Target, the LolA-related protein from Caldimonas: MRFVRTACLLMALSSMAGSSLAWSVTELQHLLLAQPKRAIPFEEVRESPWLVTPRISRGTLHTSARGLEKRTIEPRSETWRLLDDRLEWSSSDGQPVRRVLYADAPAIAALAIALRRTVMGELKALQGDFHIEVEGNASLWNARLRPRHPDVARSLDLIELQGSQSRLQVIIVHERSGERSTIRLQY

Starting nanobody (both chains are numbered sequentially): QVQLAETGGGLVQPGGARTLSCAASESHFRSLYMGWYRQAPGKPRELVAEIDPNGTTDYGDSLKGRFTISRDNAANTVNLQMNNLAPEDTALYYCNALFLFLFSVSAYWGQGTQVTVSS

Computed backbone of the complex, before any changes:
Amino acid sequence: MRFVRTACLLMALSSMAGSSLAWSVTELQHLLLAQPKRAIPFEEVRESPWLVTPRISRGTLHTSARGLEKRTIEPRSETWRLLDDRLEWSSSDGQPVRRVLYADAPAIAALAIALRRTVMGELKALQGDFHIEVEGNASLWNARLRPRHPDVARSLDLIELQGSQSRLQVIIVHERSGERSTIRLQY
Amino acid sequence: QVQLAETGGGLVQPGGARTLSCAASESHFRSLYMGWYRQAPGKPRELVAEIDPNGTTDYGDSLKGRFTISRDNAANTVNLQMNNLAPEDTALYYCNALFLFLFSVSAYWGQGTQVTVSS
């Protein structure tokens, strides 16, 4: 009788633990939106099958009503702007500003919109274009974004997000080319 | 990953014209910045012309009015029309592609095609 009662208690605890571990995109978005949007220091490691050593860069992510800016200051000054309708790139070395319209580049559009929305904590807006899996709990969470559209999936494999509480800490972009970017946010 | 093949080089008389063509082996050609550069022996490589995904062009300062860049997105080609050629236009002409992916700029180069302007 005592052994059977102990087994029943363990099964009940497993049941309750299972129901308390269900995370949703809505719950993660609520957590992320609790943080003010501002300038966030980062370190990025870019890996490629044809690079002997990874490229490392440092700078700041800036958010605004116009979009997301990734301002690199080391090793070289450059700015990527993820705007509503386009991606812009500029460099301090006197080169002209370069642009890619989202209408002309579906994979770039999906990635740029996903990164902008993610940094701003707006994950639910991405569910139309991405299948989103969320794991963990408030103290240690993970999300995986897989593109739904074949035109996007040909270039973009997966976006991984990791964080704790209201802090997005790591963004990992996996490209079909085998290139990988790891962006660590340094609050 | 982008392969570029230039054609149309050769020997040309002064005042003559020539069209260079560059074929790109890629499905995302429409998103590429395409261009032509040239290099004479012992000189640095210089911009001749560039055309962006929307058809906006830029030219080397001394080359406006004589040279015209155009692109055909259906054929995955970019062309350089060169008019009123002079001996100083003698160079190896390279096709170039810039691919902007998020947070990465990749440059691709052809092997080049020689244009020689004789007297």

Every structure and every effect on binding described here is computed, not measured in an experiment.

The first mutant, N54H in the nanobody's CDR2 loop, is a better predicted binder. Asn54 only grazes the target's Leu101 and Asp104, whereas histidine rests against the leucine and hydrogen-bonds to the aspartate. A ring with a flat face and polar nitrogens plausibly suits this mixed patch, and the mutant becomes the parent sequence.

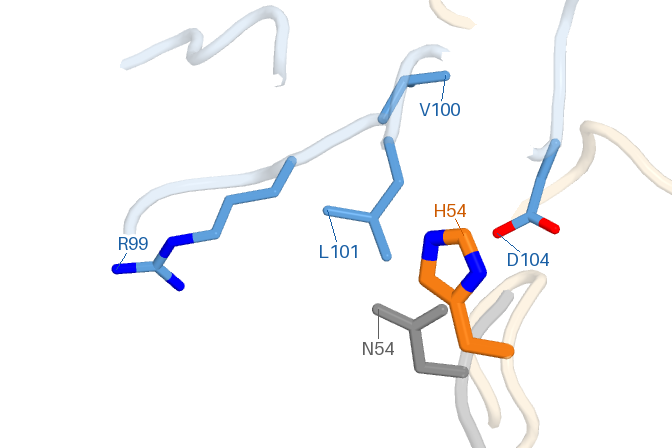
N54H beside target Leu101 and Asp104, with the old side chain gray, the new one orange and target residues blue. The close-ups each come from a single predicted structure, whose polar contacts are dashed; a bond that most other predictions lack is treated as absent in the text.

Combining Y33W, E50Q, H54M and F103Y is predicted to diminish binding sharply. In the parent sequence, Tyr33 of CDR1 lies against target Arg98 and hydrogen-bonds to the backbone of target Arg99, while Glu50 of CDR2 forms a salt bridge with Arg98. The mutant cannot be placed reliably on the target, so disruption of these polar contacts is only a possible cause.

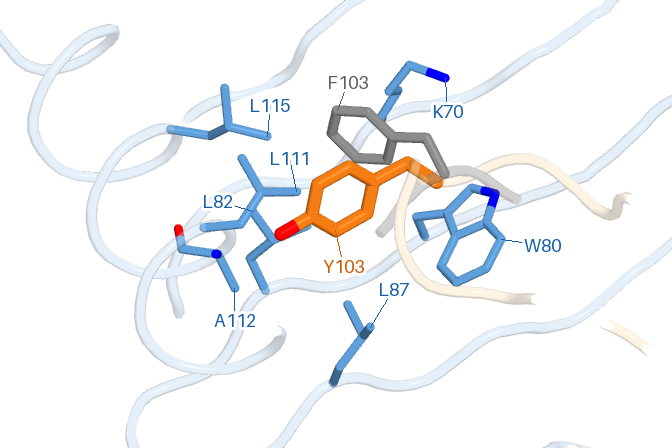
F103Y among target Lys70, Trp80, Leu82 and Leu115.

A107Q, in CDR3, is predicted to be neutral. Neither alanine nor glutamine keeps a steady hold on the target, and the swap is not kept.

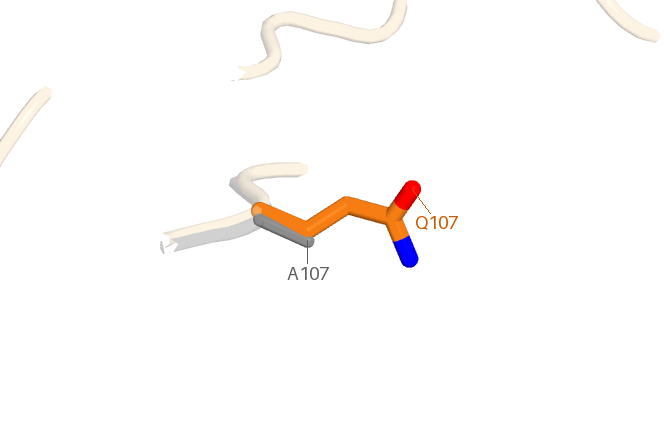
A107Q, with no target residue near enough to draw.

The mutant carrying Y33R, H54Y, L98T and L102I is a far poorer predicted binder. Its binding geometry is uncertain, so no single swap can be blamed. Arginine at 33 might repel target Arg98, and isoleucine's earlier branching might fit badly where the binder's Leu102 nestles among target Leu82, Leu87, Leu111 and Leu115.

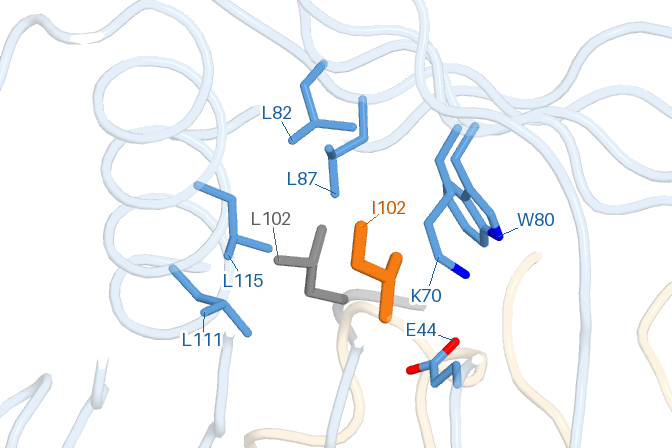
L102I near target Leu82, Leu87, Leu111 and Leu115.

Within CDR3, L100F, F103L and S104P together are predicted to be strongly deleterious. The parent's Leu100 touches target Arg98 and Val100, and its Phe103 sits against a largely hydrophobic patch around target Trp80. No dependable complex emerges to show what replaces these contacts, though proline may restrict the loop's backbone unfavorably.

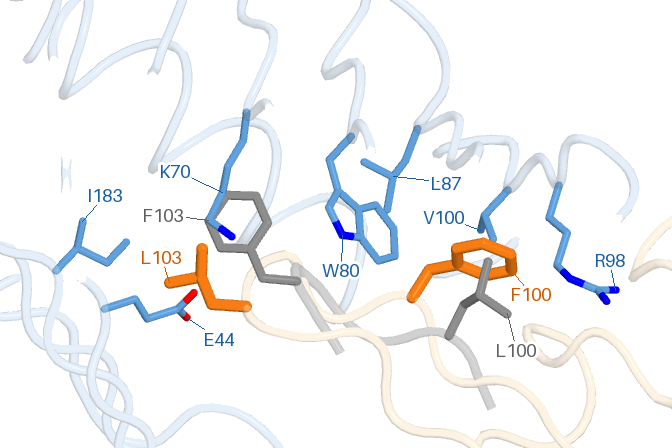
F103L and L100F with target Lys70, Trp80, Arg98 and Val100.

Predicted binding also falls steeply with Y33R, F101W, F103L and V105G. All four original residues touch the target, including Phe101 against target Ile108 and Leu111, and Val105 against target Trp80 and Trp89. Without a trustworthy structure for the mutant, the contacts cannot say which change matters.

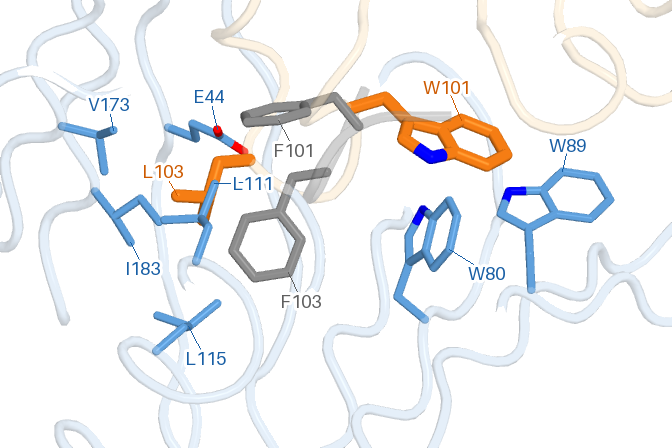
F103L and F101W with target Trp80, Trp89, Leu111 and Leu115.

Y33P, L100F, F101H and L102Y give a much poorer predicted binder, again with no settled placement. Proline cannot supply the side-chain hydrogen bond of the binder's Tyr33, and histidine and tyrosine bring polar groups toward a leucine-rich target surface. Either could contribute, and the parent sequence still carries only N54H.

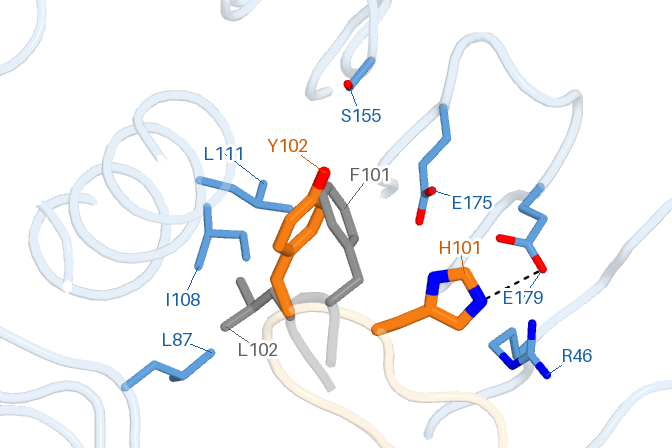
L102Y and F101H near target Leu87, Ile108, Leu111 and Glu175.

Pairing S104R with A107Q is predicted to boost binding. The binder's Ser104 hardly reaches the target, but arginine forms a salt bridge with target Glu175 and lies against Glu179 and Arg46, apparently outweighing the like charge of Arg46. Because A107Q alone is neutral and still makes no lasting contact, S104R probably supplies the gain. Both swaps are carried forward.

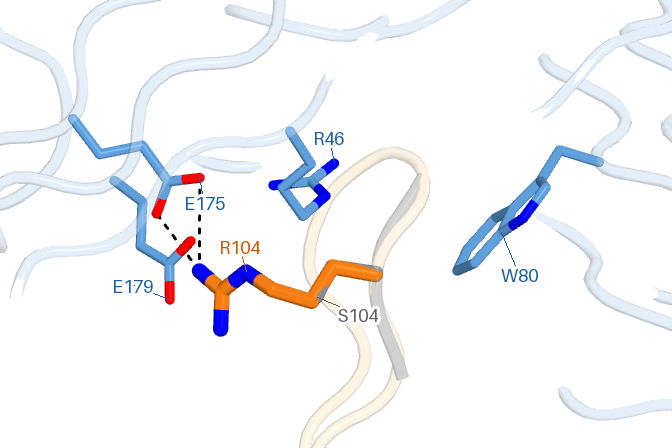
S104R among target Arg46, Trp80, Glu175 and Glu179.

L98F, L100F and F103L are jointly predicted to be beneficial and enter the parent sequence. The binder's Phe98 adds target Trp89 to its Arg98 contact, and Phe100 extends to target Leu87 and Trp89. The smaller Leu103 keeps target Trp80 and Leu82 but trades its other partners for Leu111. The nanobody also shifts, moving its Phe101 off target Ile108 and Leu111 and its Leu102 toward target Ala107, Ser155 and Glu175. Broader aromatic packing may explain the gain. Since L100F and F103L also accompany S104P above, proline or the absence of Phe98 may explain that earlier loss.

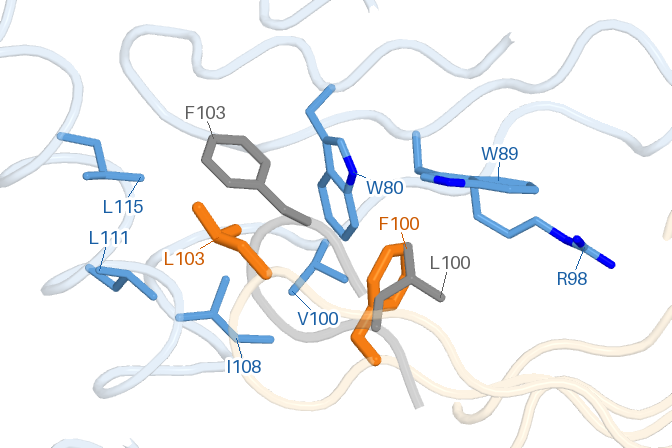
F103L and L100F with target Trp80, Trp89, Arg98 and Leu111.

With F99R, R104K and V105G, the nanobody is a better predicted binder, and all three swaps stay. Its Lys104 forms salt bridges with both target Glu175 and Glu179, where arginine bridges only the former. Gly105 gives up valine's packing against the target tryptophans, and position 99 makes no steady contact either way. Elsewhere, framework Tyr37 and Leu47 meet target Gln95 and Pro96, respectively. Improved charge pairing is a plausible contributor, though it is not tested alone.

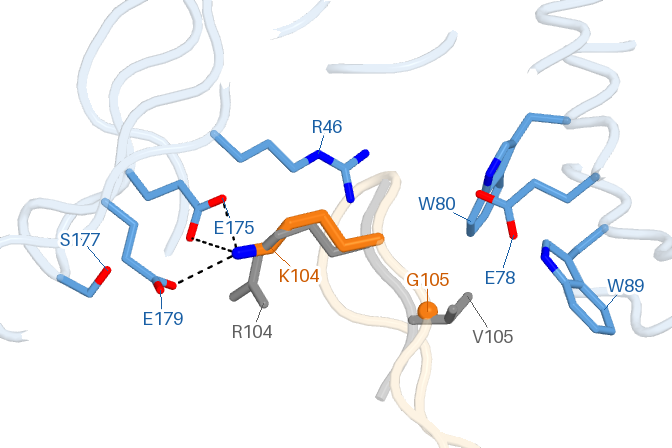
R104K and V105G near target Arg46, Trp80, Glu175 and Glu179.

H54R with N96E is predicted to diminish binding. The binder's Arg54 replaces a hydrogen bond to target Asp104 with a salt bridge, and its Glu96 turns a glancing contact with target Arg98 into another. These attractive-looking contacts do not explain the decline, although stripping water from new charges can cost more than pairing returns.

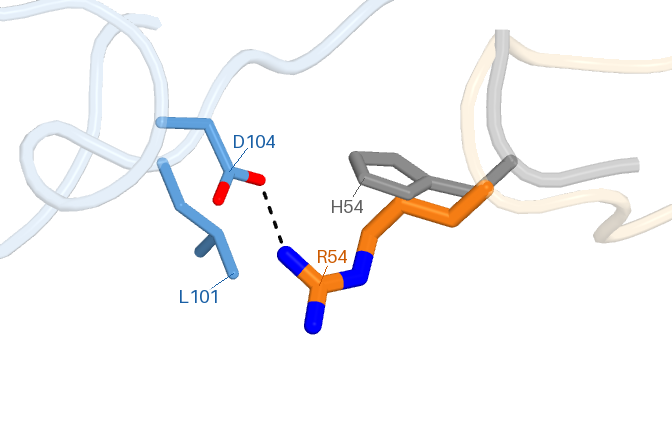
H54R beside target Leu101 and Asp104.

The CDR1 swap F29S yields a poorer predicted binder. Neither side chain steadily touches the target, yet contacts rearrange elsewhere: the binder's Glu50 leaves target Pro96, for example, while hydrogen bonds form to target Arg98. The effect seems indirect, perhaps because phenylalanine supports the nanobody's own loop structure.

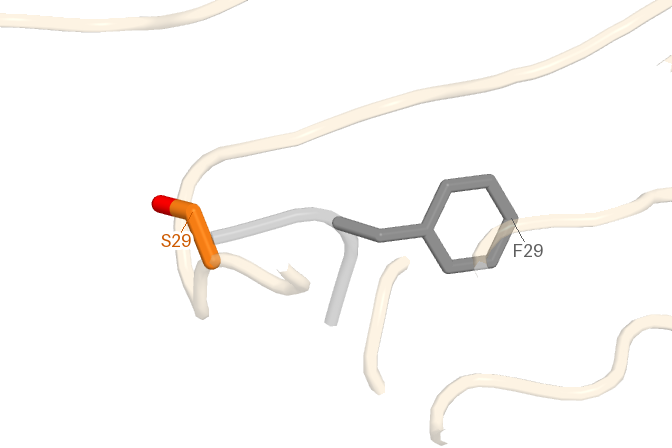
F29S, with the old binder laid onto the new pose and no target residue near enough to draw.

D58V, N96L, R99K and F101G are predicted to boost binding, giving a new parent sequence. The swapped residues themselves offer little: Val58 loosens contact with target Pro96, Leu96 and Lys99 touch little or nothing, and Gly101 loses the ring that met target Ser155 and Glu175. However, the binder's Phe100 gains target Arg99, and its Leu102 exchanges target Leu111 for Ile108 and Leu156. Glycine may let these neighbors settle better, but the four effects cannot be separated.

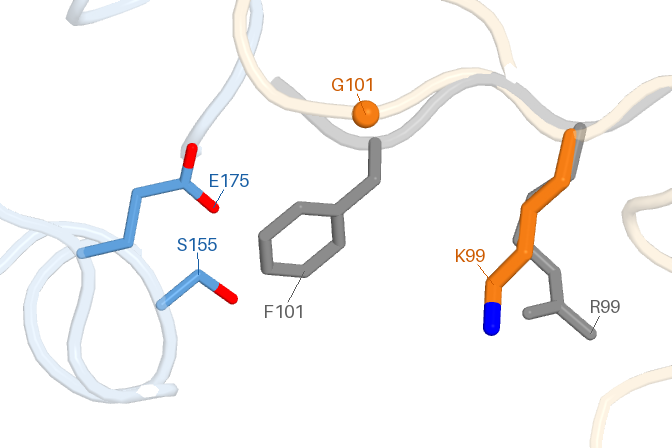
F101G and R99K with target Ser155 and Glu175.

Y33D plus E50W is predicted to be strongly deleterious. Both new residues still touch target Arg98, but the salt bridge to it and the hydrogen bond to the target's Arg99 backbone disappear. This suggests that packing alone cannot substitute for well-placed polar partners here.

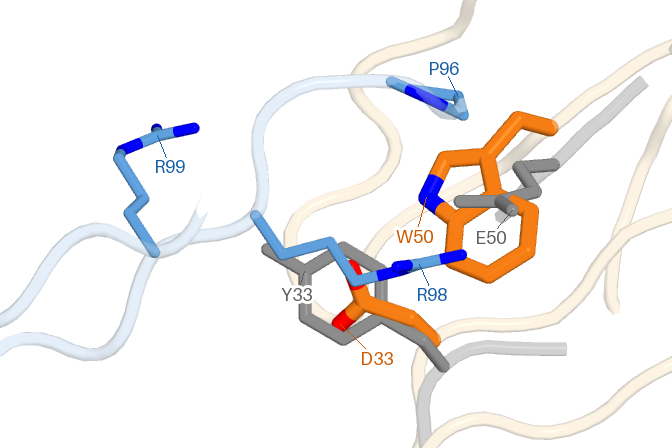
E50W and Y33D beside target Pro96, Arg98 and Arg99.

A far poorer predicted binder results from G55D, K104G and Q107E. Removing the binder's Lys104 erases its salt bridges to target Glu175 and Glu179, and neighboring Leu103 leaves target Trp80, Leu82 and Leu87. The new Asp55 finds no steady partner. Glu107 exchanges a hydrogen bond to target Gln95 for salt bridges with target Arg76 and Arg98, apparently too little to compensate.

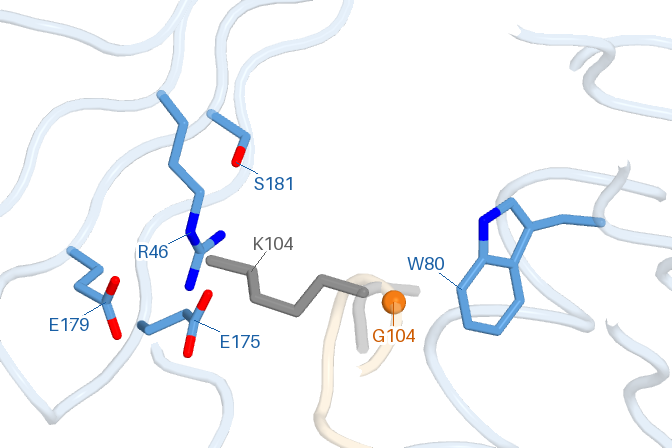
K104G near target Arg46, Trp80, Glu175 and Glu179.

E50Q, F98Y and G105I are predicted to diminish binding greatly. The binder's Gln50 offers target Arg98 a hydrogen bond in place of a salt bridge, and its Tyr98 gains hydrogen bonds but leaves target Trp89. Its Ile105 reaches target Trp80 and Trp89, while its Phe100 loses target Leu87 and Arg99. Lost charge pairing and disturbed aromatic packing are both plausible causes.

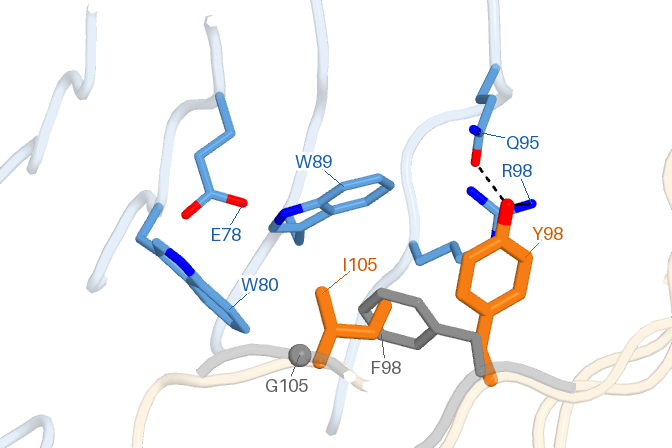
F98Y and G105I with target Trp80, Trp89, Gln95 and Arg98.

The best design overall is the parent sequence established by D58V, N96L, R99K and F101G. It is a far better predicted binder than the start, with a confidently modelled interface, and its net changes are N54H, D58V, N96L, L98F, F99K, L100F, F101G, F103L, S104K, V105G and A107Q.

Its sequence: QVQLAETGGGLVQPGGARTLSCAASESHFRSLYMGWYRQAPGKPRELVAEIDPHGTTVYGDSLKGRFTISRDNAANTVNLQMNNLAPEDTALYYCLAFKFGLLKGSQYWGQGTQVTVSS

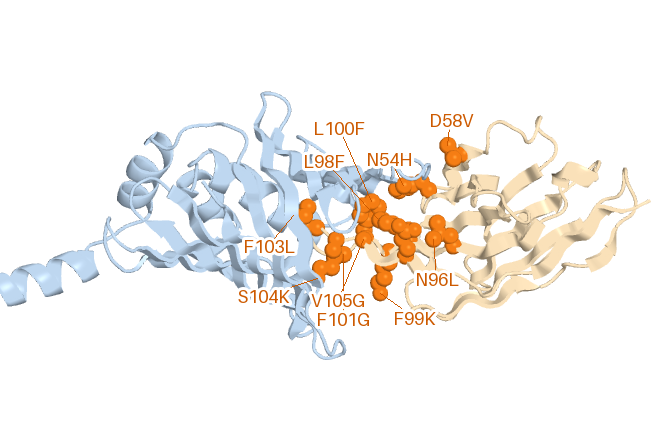
The whole final complex, with the target pale blue, the binder pale orange and side chains that differ from the start as orange spheres.

Against this target, the predictions favor a hydrophobic CDR3 flanked by specific polar partners. Phenylalanines at binder positions 98 and 100 cover the surface around target Trp89 and Arg98, while leucines at 102 and 103 meet the patches around target Ile108 and Trp80. Glycines at 101 and 105 are compatible with this packing, so not every position needs bulk.

Around that core, the favored pairings are binder Tyr33 and Glu50 with target Arg98, binder His54 with target Asp104, and binder Lys104 with target Glu175 and Glu179. Although most swaps are tested in groups, the predictions argue against replacing the binder's Tyr33 or Phe29, removing the charge at 50 or 104, or assuming that an extra salt bridge must help.